Nanobody binding to Pseudomonas fluorescens acyl carrier protein

The starting design was a 119-residue nanobody set against an acidic, largely helical face of the acyl carrier protein from Pseudomonas fluorescens. All structures and binding changes described here are computational predictions, not experimental observations.

Target sequence: MSGRGLMTRELIQKRVITVLGSHDKIPPEKLTLDSHFANDLGLNSLDVVEVMLAMEDEFGFEISDADAERLMCPSDIVQYIYDKEDIF

Starting nanobody: QVQLVESGGGLVQAGGSLRLSCAASGSISDITFQGWYRQAPGKQRELVATIEGSGSIAYADSVKGRFTISRDNAKNTVYLQMNSLKPEDTAVYYCRHRVRIDGRFHSYWGQGTQVTVSS

The two are predicted to dock like this:
């Protein structure tokens, strides 16, 4: 049971990687926290939309279009979620 | 309870057009995402066209310029106009409406409509 309103960065990382690892277009051998979605993982713009929808579904809050444009790799998503948890 | 009902699928020759509709059968509010997905036999489901809650629209590269997503908020209906159809567009097409309910996301999915494009 995760603590209310406070998640460790390690837990966020695990959840992000698990969600990404279940995406059929992401080669698991290339998936790291620093893998660029487009340049390293080969995702197109709609694939990235699907990734962001999956993250929203997993964590329960919206990622605005403007914020999503700045999230280029899994570590960017981890930091974004970590920062949002501090607000809640 | 909301149900999504897709219609407009069928068999069409390459180069032809079809218009898919996805109508909600109940009250829907706080829509955060609407989209069309497709799944060809033996392949994974893929996102084809989207309307974000903000109204922003995006398309997969494989359909850009040929497909147009639109919505009629008064009818709670989303459309997909498919022009210049190719055999590669053959798939079951699904619509998705995602809403916010009590601070959480919930997605409604249609049962799918078959689109078959003959060469």
């Amino acid at each position: 049971m995760s603590g209310r309103g406070l998640m460790t960065r390690e837990l966020i990382q695990k959840r992000v990687i698990t969600v990404l690892g279940s995406h059929d277009k992401i080669p698991p051998e290339k998936l790291t926290l620093d893998s660029h979605f487009a340049n390293d993982l080969g995702l197109n713009s709609l694939d990235v939309v699907e990734v962001m929808l999956a993250m929203e579904d997993e964590f329960g809050f919206e990622i605005s279009d403007a914020d999503a444009e700045r999230l280029m790799c899994p570590s960017d998503i981890v930091q974004y979620i970590y920062d949002k948890e501090d607000i809640f | 309870q909301v149900q999504l009902v897709e219609s407009g699928g069928g068999l069409v020759q390459a180069g032809g057009s079809l218009r898919l509709s996805c109508a909600a059968s109940g009250s829907i509010s706080d829509i955060t995402f609407q989209g069309w997905y497709r799944q060809a036999p033996g392949k994974q489901r893929e996102l084809v066209a989207t309307i974000e809650g903000s109204g922003s629209i995006a398309y997969a590269d494989s359909v850009k310029g040929r497909f147009t997503i639109s919505r009629d908020n008064a009818k709670n209906t989303v459309y997909l106009q498919m022009n210049s159809l190719k055999p590669e567009d053959t798939a079951v097409y699904y619509c998705r409406h995602r809403v916010r309910i009590d601070g959480r996301f919930h997605s409604y999915w249609g049962q799918g409509t078959q689109v078959t494009v003959s060469s």

Residues are numbered sequentially along each chain, not by an antibody scheme. From CDR3, R96 formed a salt bridge with target D57, R98 with target E56 and D57, and R100 with target E62, while F105 lay across target E56 and the G60, F61 and E62 loop. In CDR1, T32 rested against target E62 and F33 against target L53. In CDR2, S54 and S56 hydrogen-bonded to target D65, with the like-charged E52 close by. Framework residues Y37, Q44 and L47 met target E50, D24 and L46, respectively. Each variant was made from the best design so far and compared with it, and edits always refer to nanobody residues.

The first variant was T50W/R96K/R98N. T50 in CDR2 had only grazed target L46, whereas the two arginines held target E56 and D57. Predicted binding was weaker, and the model could not place the nanobody reliably. Asparagine cannot replace the charge or reach of R98, though the bulky tryptophan or the lysine may also have contributed.

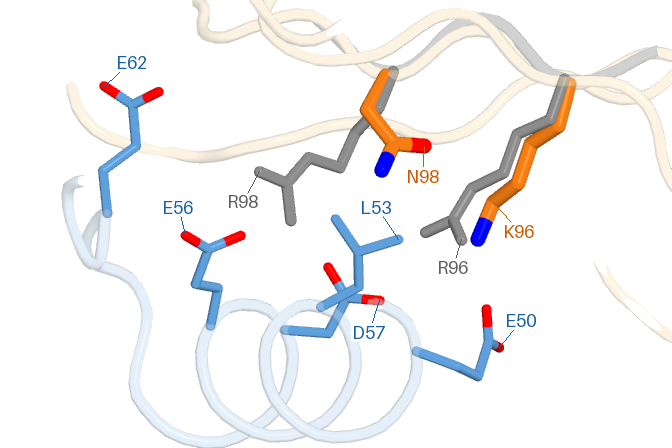
R98N and R96K laid onto the earlier pose near target E50, L53, E56, D57 and E62, with old side chains gray, new ones orange and target residues blue, as in all the close-ups. Here and below, any dashes link polar atoms that lie close in one sampled model; the description keeps to bonds found in a majority of the models.

T32R/S54H changed the threonine against target E62 and a serine bonded to target D65. The pair was predicted to be deleterious, with no dependable binding arrangement. An arginine beside a glutamate looks attractive, but both new side chains may have been too large for these sites.

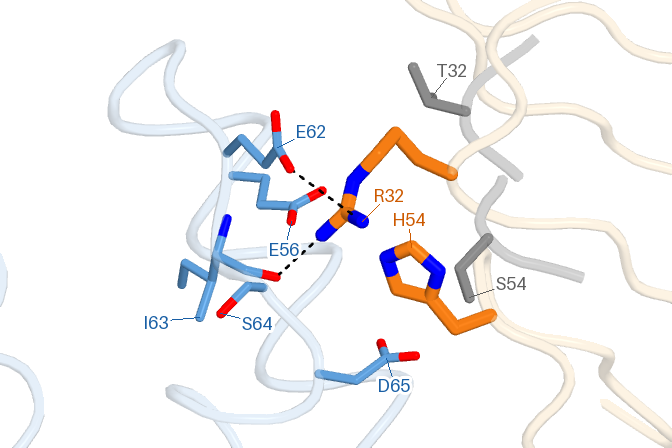
T32R and S54H with target E56, E62, I63, S64 and D65.

F33V/S56I/R96L put aliphatic side chains in place of the ring on target L53, a hydrogen bond to target D65 and a salt bridge to target D57. Predicted binding was weaker and the placement uncertain. Giving up two polar contacts while shrinking a hydrophobic one probably cost too much.

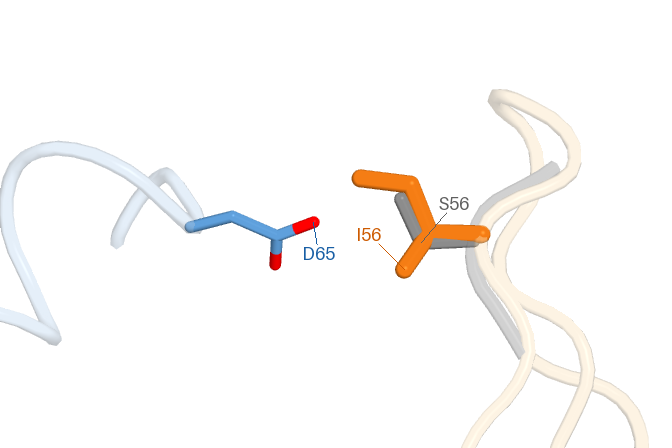
S56I laid onto the earlier pose beside target D65.

G53K/R100H altered a CDR2 glycine with no lasting target contact and the arginine paired with target E62. Predicted binding was stronger, and this became the best design so far. K53 took over the salt bridge to E62, while H100 hydrogen-bonded to the backbone of target G60 and leaned on target F61. R96 lost its bridge to target D57, but R98 gained packing and a backbone hydrogen bond with target L53, and E52 settled against target D65. The edits seem complementary, one keeping E62 paired while the other engaged the rest of the loop.

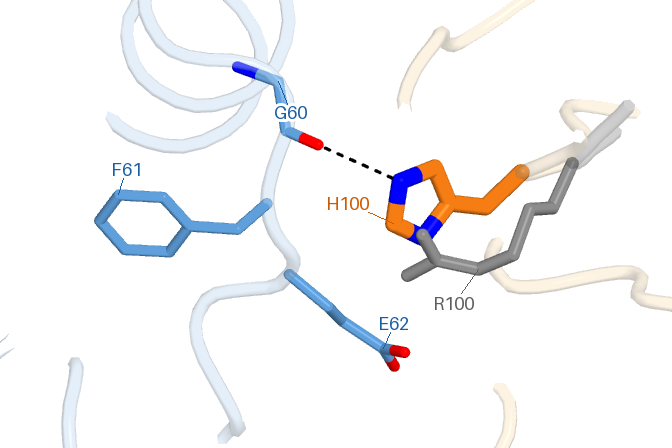
R100H with target G60, F61 and E62.

R96G/R98Y/F105L all fell in CDR3. R96 now only brushed target L53, but R98 held target L53, E56 and D57, and F105 covered the adjoining loop. Predicted binding was much weaker, and no clear complex emerged. Losing the charge at 98 and the ring at 105 together plausibly undid the center of the interface.

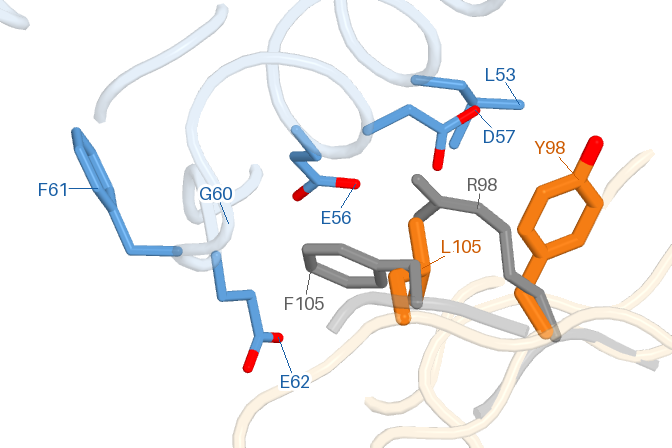
F105L and R98Y laid onto the earlier pose near target L53, E56, D57, G60, F61 and E62.

K53R/S54K/H100T replaced the residues contacting target E62, D65 and the G60 and F61 pair, respectively. The combination was predicted to be deleterious. R53 kept the salt bridge, but neither K54 nor T100 found a stable partner. S56 let go of target D65, and R98 lost its backbone hydrogen bond. Although R96 regained target D57 and framework D61 bonded to target N44, these gains apparently did not offset the losses.

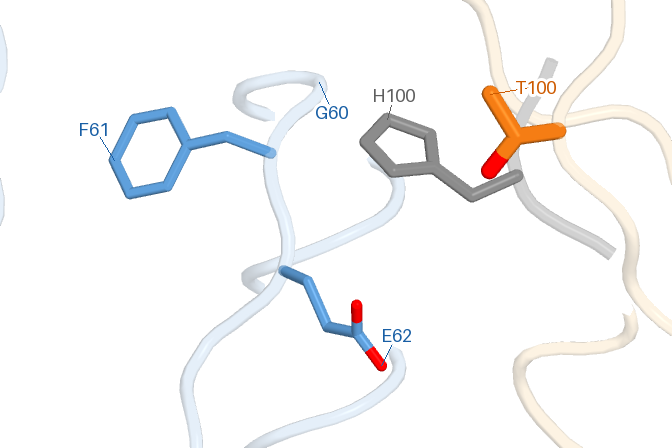
H100T with target G60, F61 and E62.

T32I/R104K involved two marginal contacts, T32 with target E62 and CDR3 residue R104 with target G60. Predicted binding was much weaker, and the model found no convincing placement. Such light contacts do not explain so large an effect.

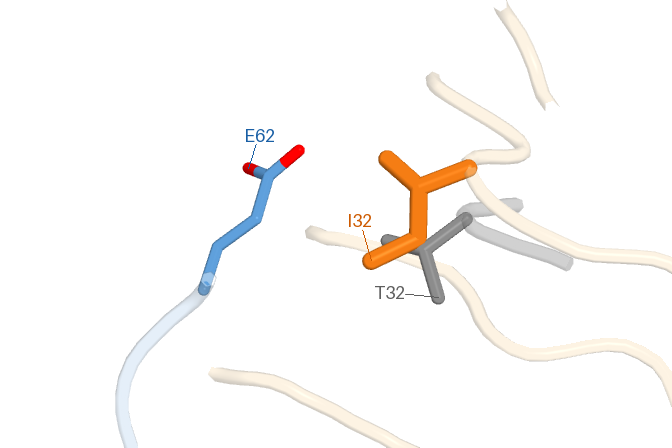
T32I beside target E62.

F33S/K53L/S54K changed the ring on target L53, the lysine bridging to target E62 and a serine bonded to target D65. The set was predicted to be strongly deleterious, leaving the binding mode unresolved. Serine offers little to a leucine, and leucine cannot pair with a carboxylate, so two useful contacts were probably lost at once.

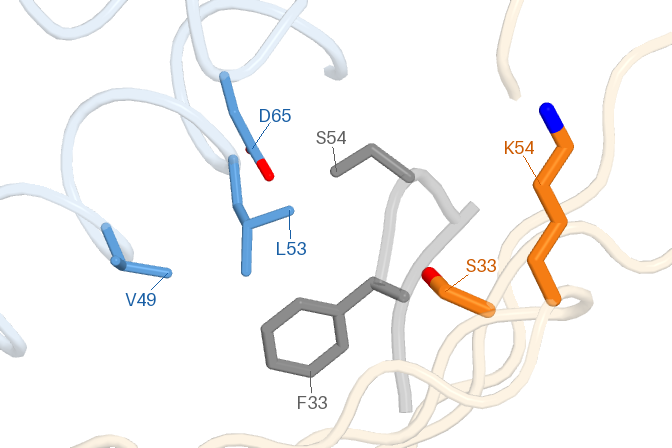
F33S and S54K with target V49, L53 and D65.

In F33Y/Y59I/R96F, the original F33 lay against target L53, while R96 skimmed that same residue and Y59 in CDR2 skimmed target L46. Predicted binding was stronger, and all three edits were carried forward. Y33 contacted target V49, L53 and D65 and hydrogen-bonded to D65. I59 stayed peripheral, and F96 had no persistent contact. S54 lost its bond to target D65, but S56 packed against that residue and E52 bonded to its backbone, at the price of nearing the like-charged target E62. The tyrosine's wider reach may have helped, though its effect was not isolated.

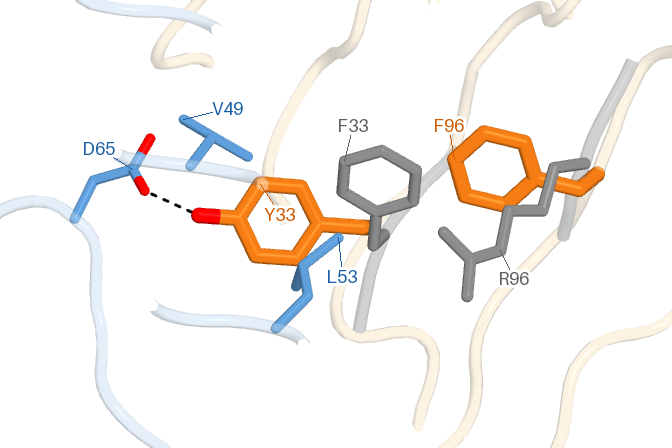
F33Y and R96F with target V49, L53 and D65.

Y33F/E52L/I59Y removed the hydroxyl bonded to target D65, replaced the glutamate lying against target S64 and D65, and restored tyrosine near target L46. Predicted binding was weaker. F33 kept target V49 and L53, L52 touched target V49 and D65, and S54 replaced S56 as the hydrogen-bond partner of D65. With like charges relieved but other bonds lost, the contacts gave no clear cause.

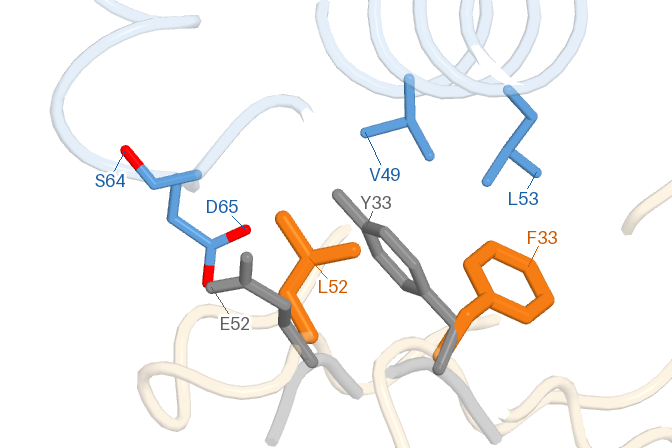
Y33F and E52L with target V49, L53, S64 and D65.

Y33F/E52L/A58L made the same two changes around target D65 and enlarged a CDR2 alanine resting on target L46. This was predicted to be deleterious. L58 still met L46, and L52 touched only target D65. The backbones of K53 and S54 bonded to D65 as S56 released it, while framework Q44 gained a bond to target D24 and framework D61 lost one to target N44. The larger residue at 58 may have nudged the framework.

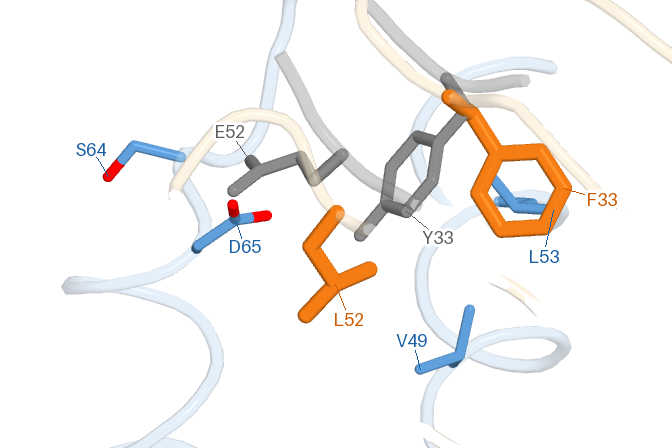
Y33F and E52L with target V49, L53, S64 and D65.

Y33F/A58L/I59Y dropped the tyrosine's bond to target D65 and enlarged both residues near target L46. Predicted binding was much weaker, with no trustworthy model of the complex. Each edit had appeared in a variant that still docked, so the combination may be to blame, perhaps through crowding beside L46.

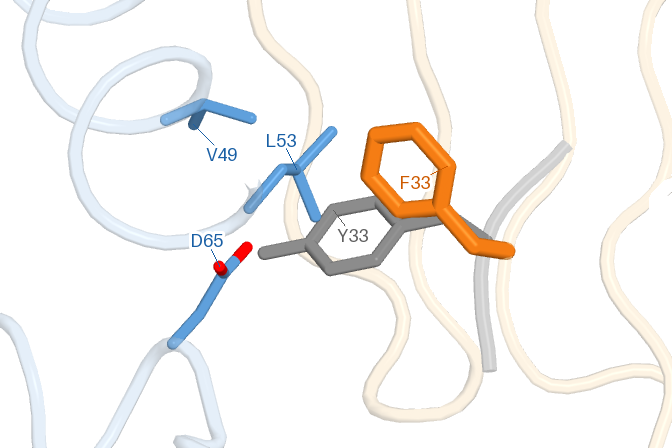
Y33F laid onto the earlier pose near target V49, L53 and D65.

S56K/R98Y/H100T replaced the serine on target D65, the arginine holding target L53, E56 and D57, and the histidine bonded to the backbone of target G60. The edits were predicted to be strongly deleterious, and the nanobody had no well-defined position. An added lysine apparently could not make up for two lost CDR3 anchors.

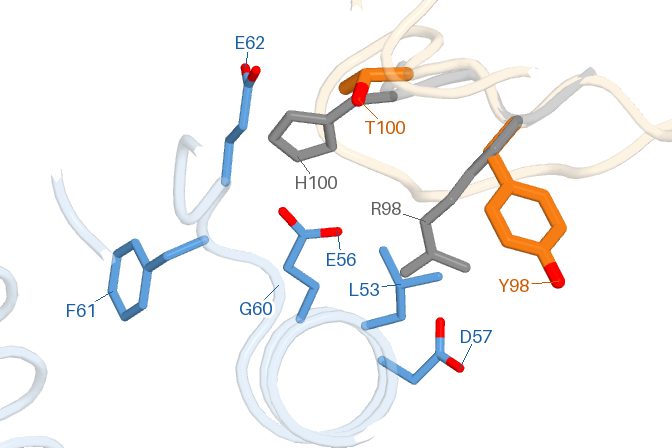
R98Y and H100T laid onto the earlier pose near target L53, E56, D57, G60, F61 and E62.

Y33T/R98Q/G103V changed the ring spanning target V49, L53 and D65, the arginine paired with target E56 and D57, and a CDR3 glycine at the edge of target G60. Predicted binding fell sharply, and the docking was unreliable. Glutamine can donate hydrogen bonds but has no charge, and threonine is probably too small to cover the hydrophobic patch.

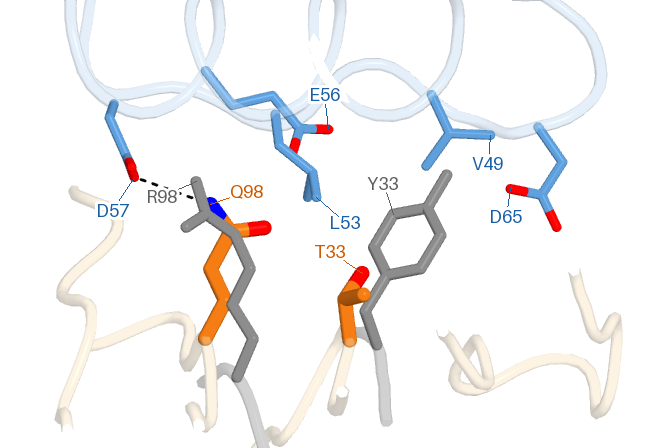
R98Q and Y33T with target V49, L53, E56, D57 and D65.

Y33F/E52L/F96M again changed the tyrosine and glutamate beside target D65, this time with the phenylalanine at 96, which had no regular target contact. Predicted binding was stronger, making this the best design so far. F33 lay on target V49 and L53, and L52 on target D65. The S54 backbone bonded to D65, S56 released it, and framework D61 lost packing against target N44. Removing a negative charge beside target E62 and D65 is chemically sensible, but Y33F/E52L had twice accompanied weaker predicted binding, so context evidently mattered. M96 made no lasting target contact either, and any benefit from it was presumably indirect.

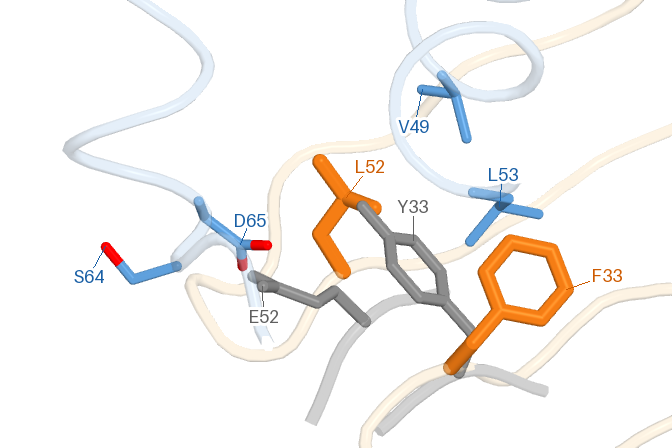
Y33F and E52L with target V49, L53, S64 and D65.

T32N/S54A/G103Y altered the threonine against target E62, the serine whose backbone bonded to target D65, and the glycine near target G60. The variant was predicted to be deleterious. Yet N32 hydrogen-bonded to target E56 and E62, A54 kept the backbone bond and touched D65, and L52 and H100 added contacts with target V49 and E62, respectively. Y103 stayed at the margin. These contacts do not account for the decline.

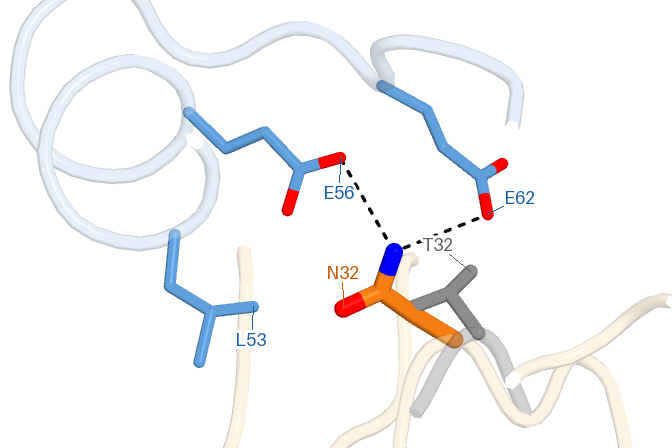
T32N with target L53, E56 and E62.

T32G/L52T/R104Y replaced residues resting on target E62 and D65 and the arginine brushing target G60. Predicted binding was much weaker. T52 gained a hydrogen bond to D65, but G32 and Y104 made no consistent contact. K53 lost its salt bridge to target E62, and H100 shifted to E62 from target G60 and F61. This reorganization around the target loop probably outweighed the new bonds.

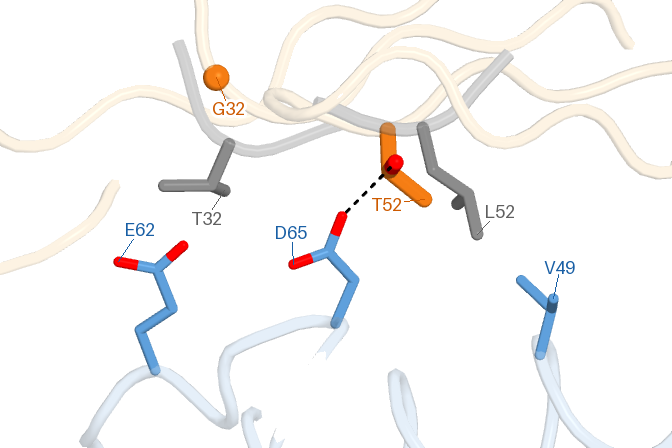
L52T and T32G with target V49, E62 and D65.

I59V/R104F changed two residues in glancing contact with target L46 and G60, respectively. The pair was predicted to be roughly neutral and was not kept. V59 still grazed L46 and F104 had no settled contact, consistent with both lying at the rim of the interface.

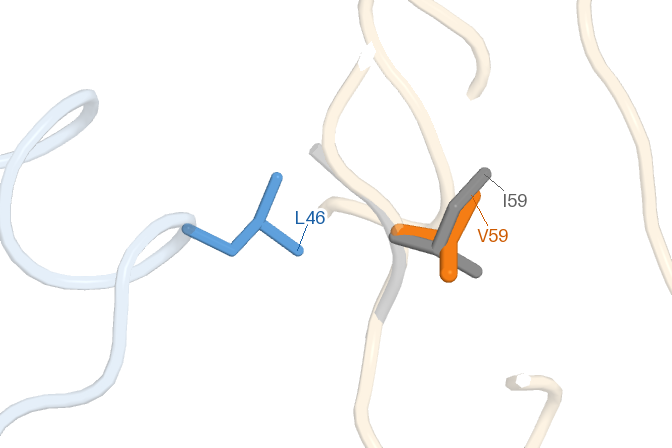
I59V beside target L46.

R98L/F105L put leucines in place of the arginine on target L53, E56 and D57 and the ring covering target E56 and the G60 to E62 loop. Predicted binding was far weaker, and no credible arrangement was found. Leucine can form neither the salt bridges nor the broad flat contact, which likely explains the loss.

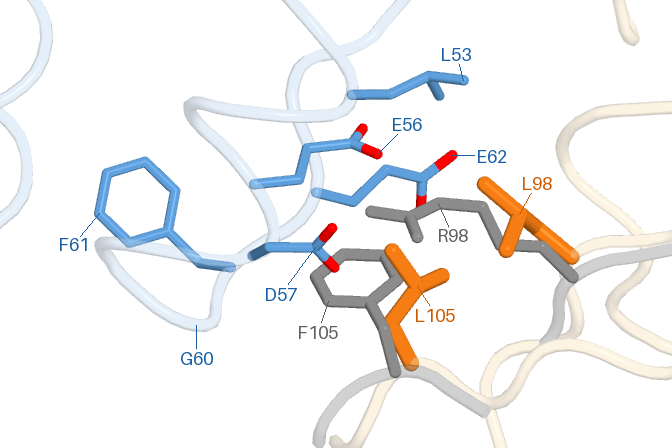
F105L and R98L laid onto the earlier pose near target L53, E56, D57, G60, F61 and E62.

The best design overall came from Y33F/E52L/F96M and differed from the start by E52L/G53K/Y59I/R96M/R100H. Its predicted binding was much stronger than that of the starting design, although the modelled interface was only moderately confident.

Final nanobody: QVQLVESGGGLVQAGGSLRLSCAASGSISDITFQGWYRQAPGKQRELVATILKSGSIAIADSVKGRFTISRDNAKNTVYLQMNSLKPEDTAVYYCMHRVHIDGRFHSYWGQGTQVTVSS

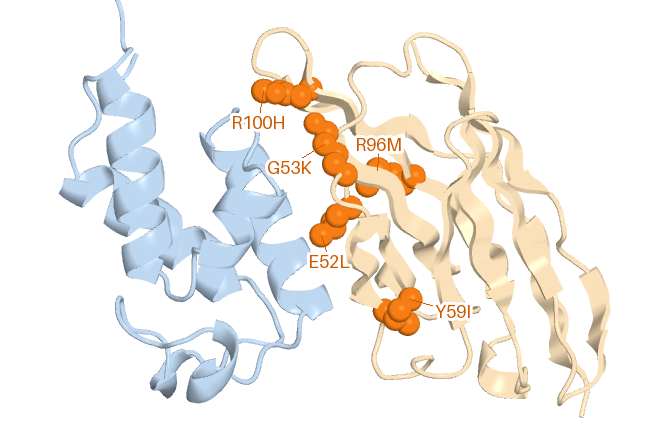
The final complex, with the target pale blue, the nanobody pale orange and side chains that differ from the start shown as orange spheres.

The predictions favor a binder that pairs well-placed positive charges with the target's acids and covers the hydrophobic surface beside them. Arginine at nanobody position 98 serves target E56, D57 and L53, and every variant replacing it lost a reliable placement, though always alongside other edits. A basic residue at 53 pairs with target E62, while H100 and F105 engage the loop around target G60 and F61. Position 33 favors an aromatic ring over target V49 and L53, with L47 and a small residue at 58 against target L46. Target D65 can be met by the backbone of nanobody residues 53 and 54, with leucine at 52 suitable in some contexts. Position 96 needs no charge.

The predictions argue against shrinking the rings at 33 or 105, removing the charge at 98, or replacing T32, although none of these changes was tested alone. They also give no support to adding positive charge indiscriminately, since variants with arginine at 32 or lysine at 54 or 56 all had weaker predicted binding despite the acidic surface.